Researcher: The target is a bacterial protein containing a class II aldolase/adducin N-terminal domain, and the chain here may be only one domain of it. Before any residue is numbered, here are the two sequences.
Target: MVEREGVIKFQLEYEPGPPLAVEELRELNAWRRILFLLQLIGQDPHRYDGFGFGNLSRRLPPLDAPEKRRPFVISGTQTGALPELGPEHYTVVSGCDSGRNRVEASGPVRPSSEALTHGILYDLDGGLQVVMHVHSPPLWRHAGALGIPMTAAAVPYGTPEMAAEVRRLFGTADFSAGPVFAMGGHEDGVVAFGHSAEEAGTALLRQLARALALDR
Starting binder, a 93-residue minibinder: RQERRRRRLVEAMREFAEENGFTITVDGNDITFVFEDDESGEPAFDVFWDSEDGVFMYNVLKDTDEAKELFEELIEELDEAEAEILEEEAEEQ

A model of the two together, with the target as the first chain:
């Protein structure tokens, strides 16, 4: 079961556990609130068939952990409709293996069903500290004009092919416009990343402003 | 339409459980479905509904070839149900 298609996403080994301290989440959660206010993360009955969208994560120690075992905290499932999150809405992923379609997590909530995408990025660059996955029609629509790299439209989100496509993109694309890419096979999907929440978040907001200036 | 799809997929799971000797225990308002083997009383696998993407996540709890084969059959049943749902939606457009 190394590939996932259809209605089943990934294998999740989940154990309930205590939340992280508020202090560990304060900066990440403040950025999540900004993204929610801007409708980059959310849930709307008139968009995406009413499914929730968007999630964000931060790397945790040990920072020298090997690929597939790089811990990160991520926003949990079923949080898209909440304007504000608390510690009970975040969980720790301790293992993330896209080749085996498997996630290991512990915390007060199950991780976002998009946790594999975050793990892929942390595996590609051990120095990344924050990943923000959002939905933005103006960013997605204007990605080409803004110089934002885009994954191939034929590559579906949440698949082994997407992992390979992201690796290709990181090896070949020009990120001079900032640490942001768009997903051609995932409507409105945009990913910002960085060595801090500030780097990822400000890169995303800067490009959003540029995209909105192009919307006429 | 999301709720109709979820109900159809849950019904497919329940039918599978009846045909293959499982009892489903539900945890959290129809969010987690634990398949307990009727003969042993032990959980074999569980399936969790994620409303953010409209998909299930899973864990195979019993590490036997039999449990893994039955779970693969469940996947096939859910994929067939999904294909029927998609056909019906295409006809409604």
């Amino acid at each position: 079961m190394v590939e996932r298609e259809g209605v089943i996403k990934f294998q999740l080994e989940y154990e309930p556990g205590p939340p992280l301290a508020v202090e560990e989440l304060r900066e990440l959660n403040a950025w999540r609130r900004i993204l929610f206010l801007l409708q980059l993360i959310g849930q709307d009955p008139h968009r995406y068939d009413g499914f929730g969208f968007g999630n964000l994560s931060r790397r945790l120690p040990p920072l020298d952990a090997p690929e597939k075992r790089r811990p990160f905290v991520i926003s949990g499932t079923q949080t898209g409709a909440l304007p504000e999150l608390g510690p009970e809405h975040y969980t720790v992923v301790s293992g993330c293996d896209s080749g085996r379609n498997r996630v290991e997590a512990s915390g007060p909530v199950r991780p976002s069903s998009e946790a594999l995408t975050h793990g892929i990025l942390y595996d590609l660059d051990g120095g990344l500290q924050v990943v923000m996955h959002v939905h933005s029609p103006p960013l997605w629509r204007h990605a080409g004009a803004l110089g934002i790299p885009m994954t191939a439209a034929a590559v579906p989100y949440g698949t082994p092919e997407m992992a390979a496509e992201v690796r290709r993109l990181f090896g070949t694309a020009d990120f001079s416009a900032g640490p942001v890419f768009a997903m051609g096979g995932h409507e409105d999907g945009v990913v910002a990343f960085g060595h801090s929440a500030e780097e990822a978040g400000t890169a995303l907001l800067r490009q959003l402003a540029r995209a909105l200036a192009l919307d006429r | 339409r999301q709720e109709r799809r979820r109900r159809r997929l849950v019904e497919a799971m329940r039918e599978f459980a009846e045909e293959n000797g499982f009892t489903i225990t539900v945890d959290g308002n129809d969010i987690t479905f634990v398949f307990e083997d009727d003969e042993s009383g032990e959980p074999a696998f569980d399936v969790f509904w994620d409303s953010e993407d409209g998909v299930f996540m899973y864990n195979v709890l019993k590490d036997t070839d039999e449990a893994k084969e039955l779970f693969e059959e469940l996947i096939e049943e859910l994929d067939e149900a999904e294909a029927e749902i998609l056909e019906e939606e295409a006809e409604e457009q």
What does the site look like, and how does the starting binder sit on it?

Modeller: The site centres on the target's N-terminal stretch, from Glu3 to Glu13, flanked by loops around Asp49 to Gly52, Thr77 to Ala81 and Arg110 to Glu114. It mixes greasy side chains (Val7, Ile8, Phe10, Leu12, Phe51) with charged ones. All of this comes from computed models: structures and binding outcomes alike are estimates, and nothing has been measured.

In the starting model, the binder's strand 4 (Val55 to Asn59) runs along the target's N-terminal stretch, pairing backbone to backbone. Binder Leu78 and Glu82, on helix 2, rest against target Val7. Binder Arg1 forms a salt bridge with target Asp49, and binder Asp53 forms one with target Lys9.

Researcher: Trial 1. True or false: relative to the starting design, F22M + E39P + F56L is predicted to favor binding.

Modeller: False; predicted binding is about unchanged, and the incumbent stays. Binder residues 22 and 39 touch nothing on the target before or after. Phe56, in strand 4, lies against target Val7 and Ile8; Leu56 keeps Val7, and its backbone pairing moves from Val7 and Lys9 to Ile8 and Phe10. Leucine is still greasy, which may be why the shifted pose costs little.

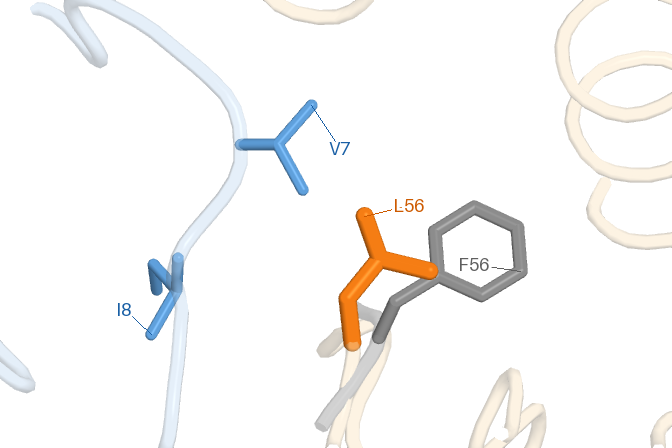
F56L is shown with the old side chain gray, the new one orange, and target Val7 and Ile8 blue. Dashes in these pictures mark polar contacts in a single prediction; only those that persist from model to model count as bonds in the text.

Researcher: Trial 2. If the binder carries E52F + F71L, is its binding expected to get stronger?

Modeller: No, it is expected to stay about the same, so the incumbent is kept. Binder Glu52, in a loop, pairs its backbone with target Gly52, while its side chain hydrogen-bonds to the backbone of target Thr79 and Gly80. Phe52 keeps the pairing and swaps those side-chain bonds for broad contact with Gln43, Phe53, Gln78 and Gly80. Greasy contact probably offsets the lost polar bonds. Residue 71 touches nothing either way.

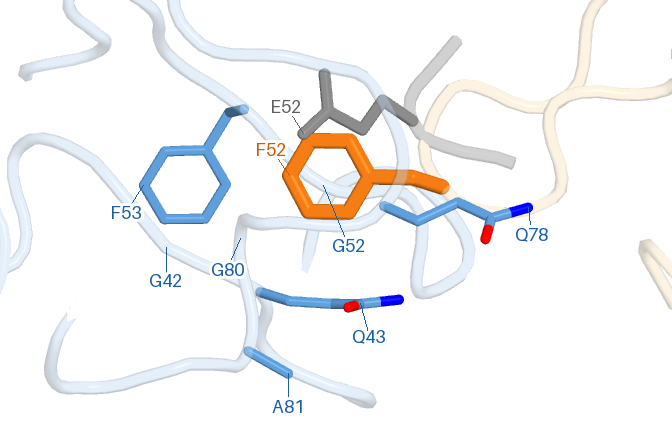
E52F is shown beside target Gln43, Gly52, Phe53, Gln78 and Gly80.

Researcher: Trial 3. Does Q2Y + E72I push the predicted affinity up or down?

Modeller: Down, by a large margin; the incumbent stands. Binder Gln2, at the start of helix 1, rests on target Phe51, and Glu72 has no steady contact. The variant's model never settles into a trustworthy docked arrangement, so there are no new contacts to read, and nothing shows which substitution is responsible.

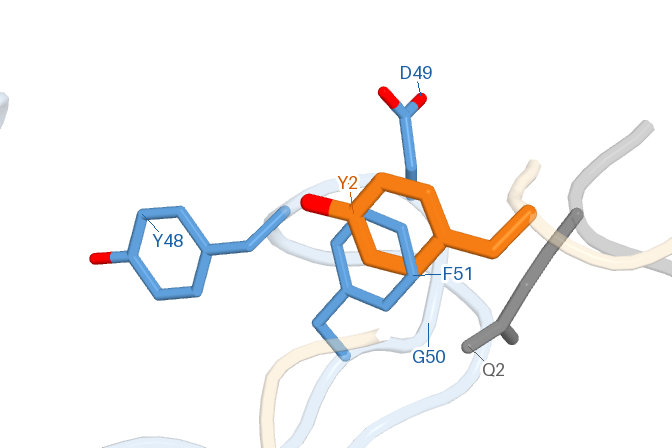
Q2Y is laid onto the earlier design's pose, near target Tyr48, Asp49, Gly50 and Phe51.

Researcher: Trial 4. Is the E52M + E82R variant predicted to be preferred over the incumbent?

Modeller: No; neither is predicted to bind better, and the incumbent remains. Met52 keeps the backbone pairing with target Gly52 and the contact with Gln78, but loses the side-chain bonds to the backbone of Thr79 and Gly80. On helix 2, Arg82 still touches target Val7 and adds Phe51. Small gains and losses elsewhere plausibly cancel out.

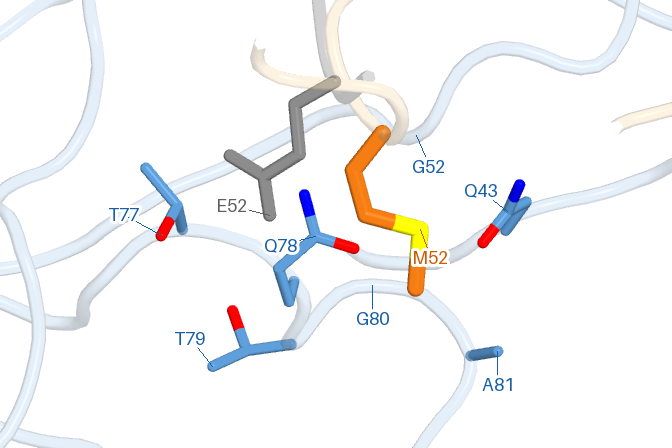
E52M is shown beside target Gln43, Gly52, Thr77, Gln78, Thr79 and Gly80.

Researcher: Trial 5. True or false: R1K + D50N is predicted to favor binding over the incumbent.

Modeller: False; it is predicted to disfavor binding strongly, and the incumbent holds. Binder Asp50, in strand 3, touches target Thr77 and hydrogen-bonds to Ser113, both side chain and backbone. Arg1 has its salt bridge with target Asp49. Lysine keeps its charge while asparagine loses one, so the missing negative charge at 50 may matter, but the two changes come together and the new pose is unreliable.

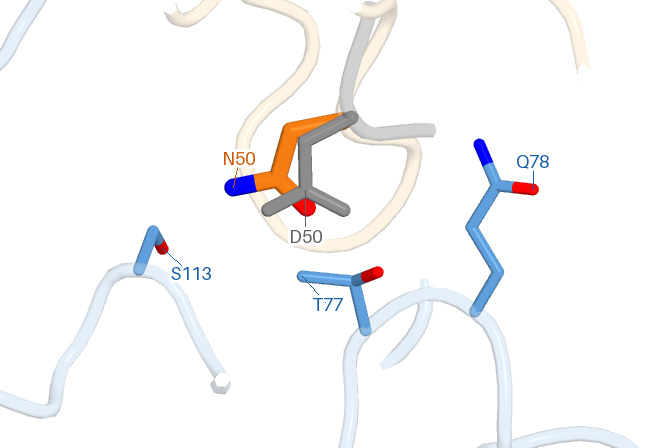
D50N is shown beside target Thr77, Gln78 and Ser113.

Researcher: Trial 6. With D50L + E82R, is binding expected to get stronger?

Modeller: No, it is expected to weaken greatly, and the incumbent is unchanged. Leu50 can offer neither the charge nor the hydrogen bonds that Asp50 gives target Ser113. Arg82 also appears in trial 4, without a predicted penalty, so suspicion leans towards D50L. That is an inference across trials, and again no dependable pose emerges.

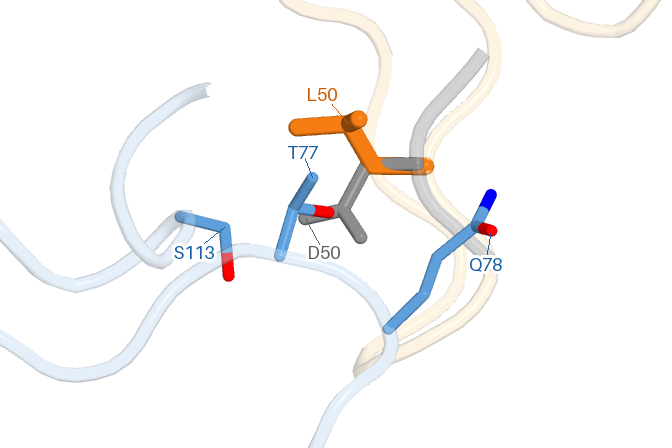
D50L is shown beside target Thr77, Gln78 and Ser113.

Researcher: Trial 7. Does F48I + M57F + N59L move the predicted affinity up or down?

Modeller: Down, and far down; the incumbent stays. Binder Phe48 lies against target Thr77 and Arg110, Met57 against Phe10, Leu12 and Ser113, and Asn59 hydrogen-bonds to target Gln11. Leucine cannot make that last bond, which may contribute, but three contact residues change at once and the docking is not resolved.

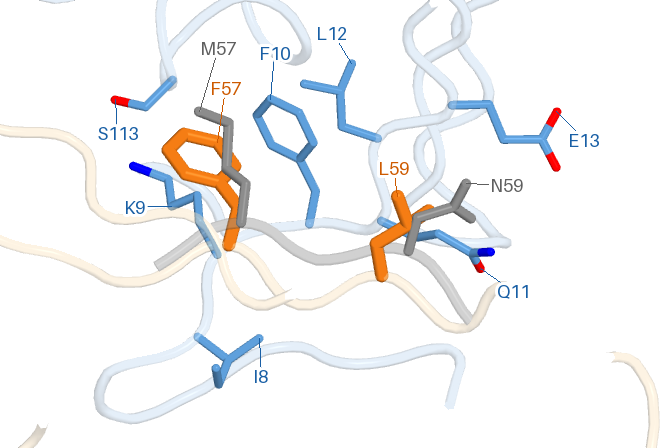
M57F and N59L are laid onto the earlier design's pose, near target Phe10, Gln11, Leu12, Glu13 and Ser113.

Researcher: Trial 8. Is the D79E + E82Y variant predicted to be preferred over the incumbent?

Modeller: Yes, it is predicted to bind far better, and it becomes the new incumbent. Both positions are on helix 2. Asp79 only grazes target Gly6 and Val7; the longer Glu79 reaches Gly6, Val7 and Ile8, and its side chain hydrogen-bonds to the backbone of Val7 and Ile8. Tyr82 covers Gly6 as well as Val7. Elsewhere, binder Arg5 gains a salt bridge with target Asp49, and binder Asp30 one with Arg110. Extra reach at 79 is a plausible reason, though the two substitutions are not separated.

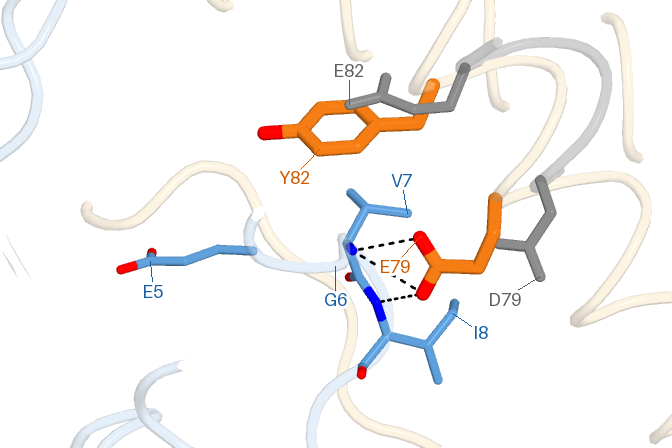
D79E and E82Y are shown beside target Glu5, Gly6, Val7 and Ile8.

Researcher: Trial 9, on that new incumbent. True or false: Q2R + R6F + Y58W is predicted to favor binding.

Modeller: True; binding is predicted to improve plainly, and this variant takes over as the incumbent. Trp58, in strand 4, keeps the backbone pairing with target Phe10 and Leu12 and the contact with Phe10 and Gln11. It gives up Ile8, while its side chain gains hydrogen bonds to the backbone of Lys9 and Phe10. Tryptophan's large, partly polar ring may suit this spot. Arg2 still rests on target Phe51, residue 6 has no steady contact, and the credit remains shared.

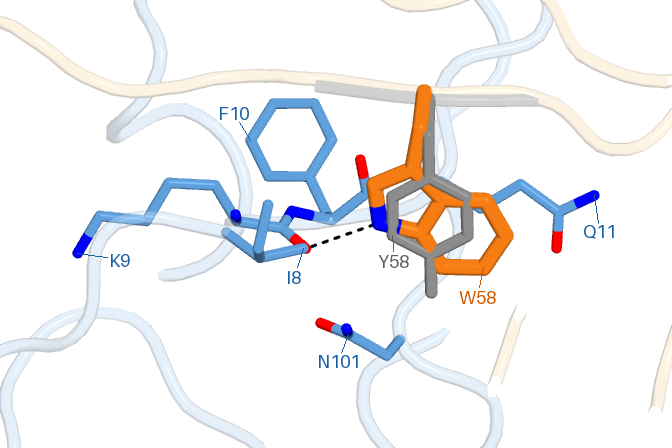
Y58W is shown beside target Ile8, Lys9, Phe10 and Gln11.

Researcher: Trial 10. If the incumbent takes on E52L + V60A + Y82V, is its binding expected to get stronger?

Modeller: No, it is expected to weaken greatly, so the incumbent stays. Tyr82 hydrogen-bonds to target Glu3 and covers Gly6 and Val7; Val82 keeps only Val7. Leu52 loses the side-chain bond to the backbone of Gly80, while residue 60 hardly meets the target either way. The pose also shifts, losing binder Ser51's bond to target Gln78. Valine's small, nonpolar side chain may be part of the problem.

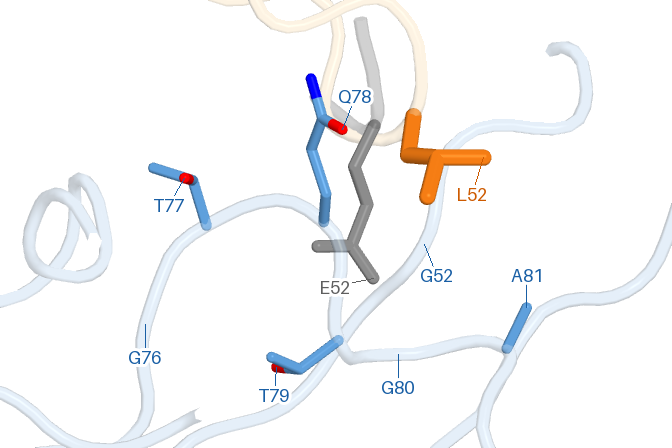
E52L is shown beside target Gly52, Thr77, Gln78, Thr79 and Gly80.

Researcher: Trial 11. Does F56W + N59M + L78W push the predicted affinity up or down?

Modeller: Down, by a large margin, with the incumbent retained. Phe56 touches target Val7 and Ile8, Leu78 touches Ile8, and Asn59 hydrogen-bonds to Gln11. Methionine cannot replace that bond, and two bulky tryptophans may crowd the site. No reliable pose is available to test either idea.

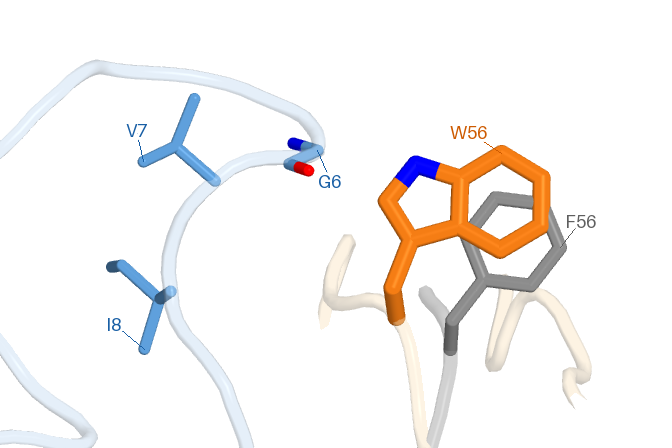
F56W is shown beside target Gly6, Val7 and Ile8.

Researcher: Trial 12. Is S51M + E80D predicted to be preferred over the incumbent?

Modeller: No, the incumbent is predicted to bind better, and it stays. Binder Ser51, in a loop, hydrogen-bonds to target Gln78. Met51 cannot, and makes only glancing contact with Phe51 and Gln78. Residue 80 faces no target residue in either model, so the lost polar bond is the likelier reason.

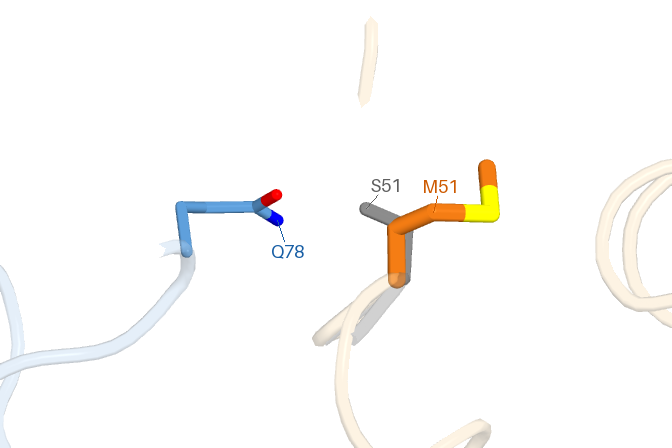
S51M is shown beside target Gln78.

Researcher: Trial 13. True or false: S51M + F56L is predicted to favor binding.

Modeller: False; it is predicted to disfavor binding strongly, leaving the incumbent in place. Met51 now rests on target Phe51, but the bond from residue 51 to Gln78 is gone. Leu56 touches Val7 and Lys9, with its backbone pairing moved to Ile8 and Phe10. Binder Asp30 also trades its salt bridge with Arg110 for a hydrogen bond to Gln78. Losing that charge pair may hurt, but the shares cannot be divided.

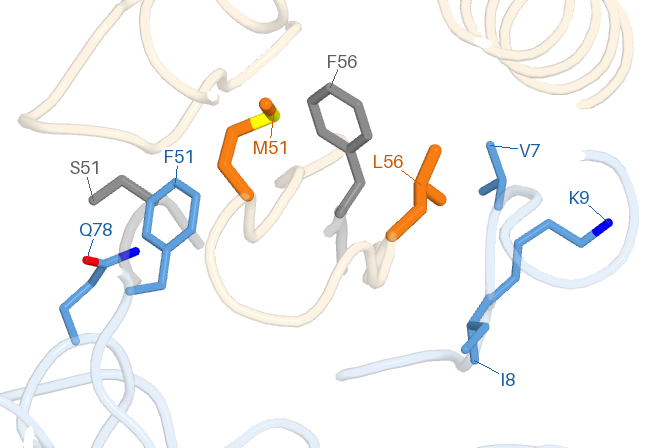
F56L and S51M are shown beside target Val7, Ile8, Lys9, Phe51 and Gln78.

Researcher: Trial 14. With R1N + S51V + I75F, is binding expected to get stronger?

Modeller: No, it is expected to weaken, and the incumbent carries on. Asn1 has no charge to pair with target Asp49, and Val51 touches Phe51 and Gln78 without the hydrogen bond. Phe75, on helix 2, extends contact from Ile8 to Val7 and Lys9. That added greasy contact apparently doesn't repay the polar losses.

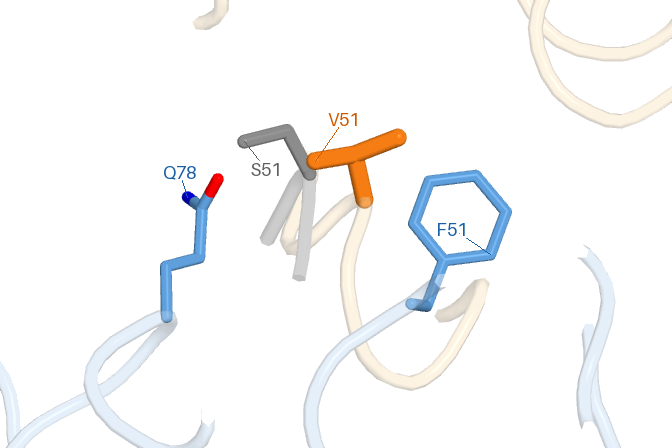
S51V is shown beside target Phe51 and Gln78.

Researcher: Trial 15. Does E15R + F56L move the predicted affinity up or down?

Modeller: Down, and by a lot; the incumbent is kept. Residue 15 has no target contact, and Leu56 keeps the same listed partners as Phe56. Trp58 loses its side-chain bond to the backbone of Lys9, and Ile75 loses Ile8. These modest changes don't really explain so large a drop.

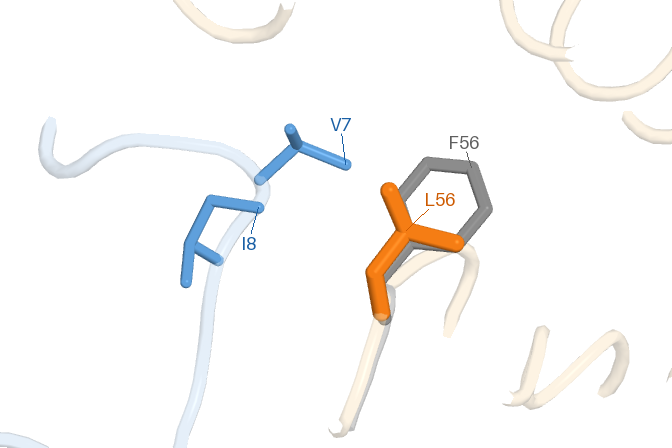
F56L, here made alongside E15R, is shown beside target Val7 and Ile8.

Researcher: Trial 16. Is F35L + F56L predicted to be preferred over the incumbent?

Modeller: No, the incumbent is predicted to bind better and remains. Residue 35 is away from the target, and Leu56 again keeps its partners. Trp58 once more loses the bond to Lys9's backbone, and Val55 loses Val7. Leucine's smaller, non-aromatic side chain may fill the space less well, though the contacts alone don't settle it.

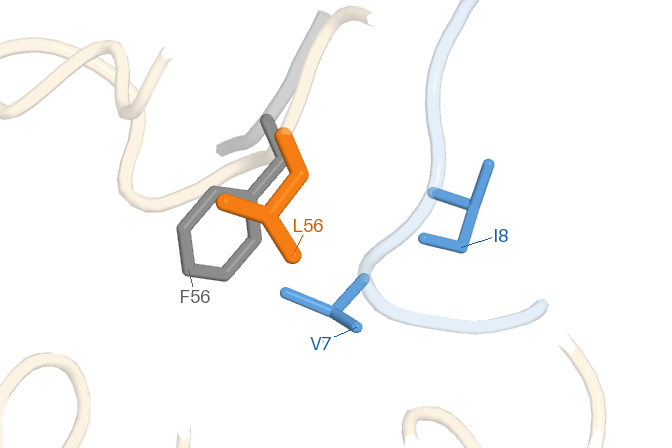
F56L, here made alongside F35L, is shown beside target Val7 and Ile8.

Researcher: Trial 17. True or false: M57F + N59M + E79V is predicted to favor binding.

Modeller: False; it is predicted to disfavor binding strongly, and the incumbent is unchanged. Phe57 gains contact with target Lys9 and Thr77, yet Met59 loses the bond to Gln11, and Val79 loses both bonds to the backbone of Val7 and Ile8. Valine has no polar group to make them, a likely but unisolated reason.

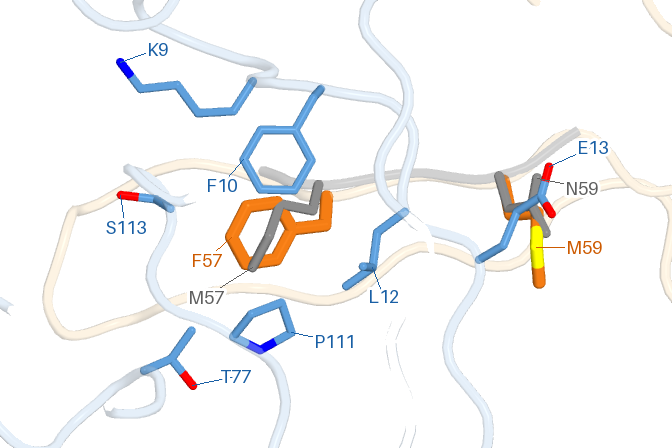
M57F and N59M are shown beside target Lys9, Phe10, Leu12, Glu13, Thr77 and Ser113.

Researcher: Which design stands at the end?

Modeller: The variant from trial 9 is the overall best, predicted to bind far better than the start. It carries Q2R, R6F, Y58W, D79E and E82Y.
Final binder: RRERRFRRLVEAMREFAEENGFTITVDGNDITFVFEDDESGEPAFDVFWDSEDGVFMWNVLKDTDEAKELFEELIEELEEAYAEILEEEAEEQ

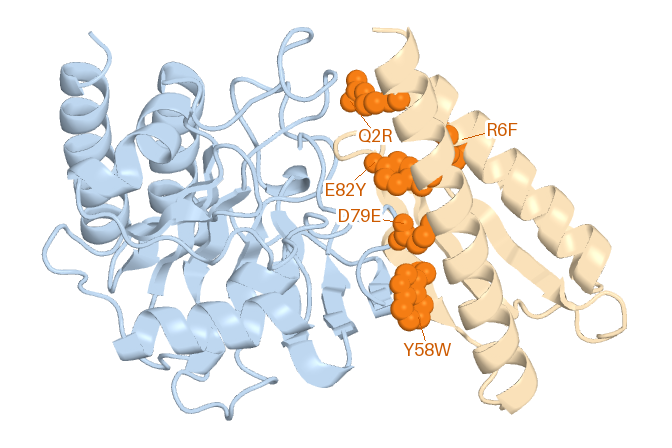
The whole final complex has the target in pale blue, the binder in pale orange, and the side chains that differ from the start as orange spheres.

Researcher: So what does this target want from a binder?

Modeller: The predictions favor a strand paired along target Val7 to Leu12. Within it, they favor Phe56, Met57 and Asn59, with a large aromatic at 58. Leu56 looks neutral in the starting design but accompanies losses in the later one. Every greasy replacement of Asn59 falls in a strongly losing trial, always with other changes.

On helix 2, Glu79 and Tyr82 look best: one reaches the target's backbone, the other meets Glu3, Gly6 and Val7. Around the edges, the model pairs positive Arg1 and Arg5 with Asp49, and negative Asp30 with Arg110. Asp50 and a small, polar Ser51 also look worth keeping. Position 52 is more forgiving, since Phe and Met are both tolerated in the starting design.

What to avoid is trading polar or charged contacts for grease at 50, 51, 59 or 79. Most of these trials combine substitutions, so these are leanings to test one change at a time.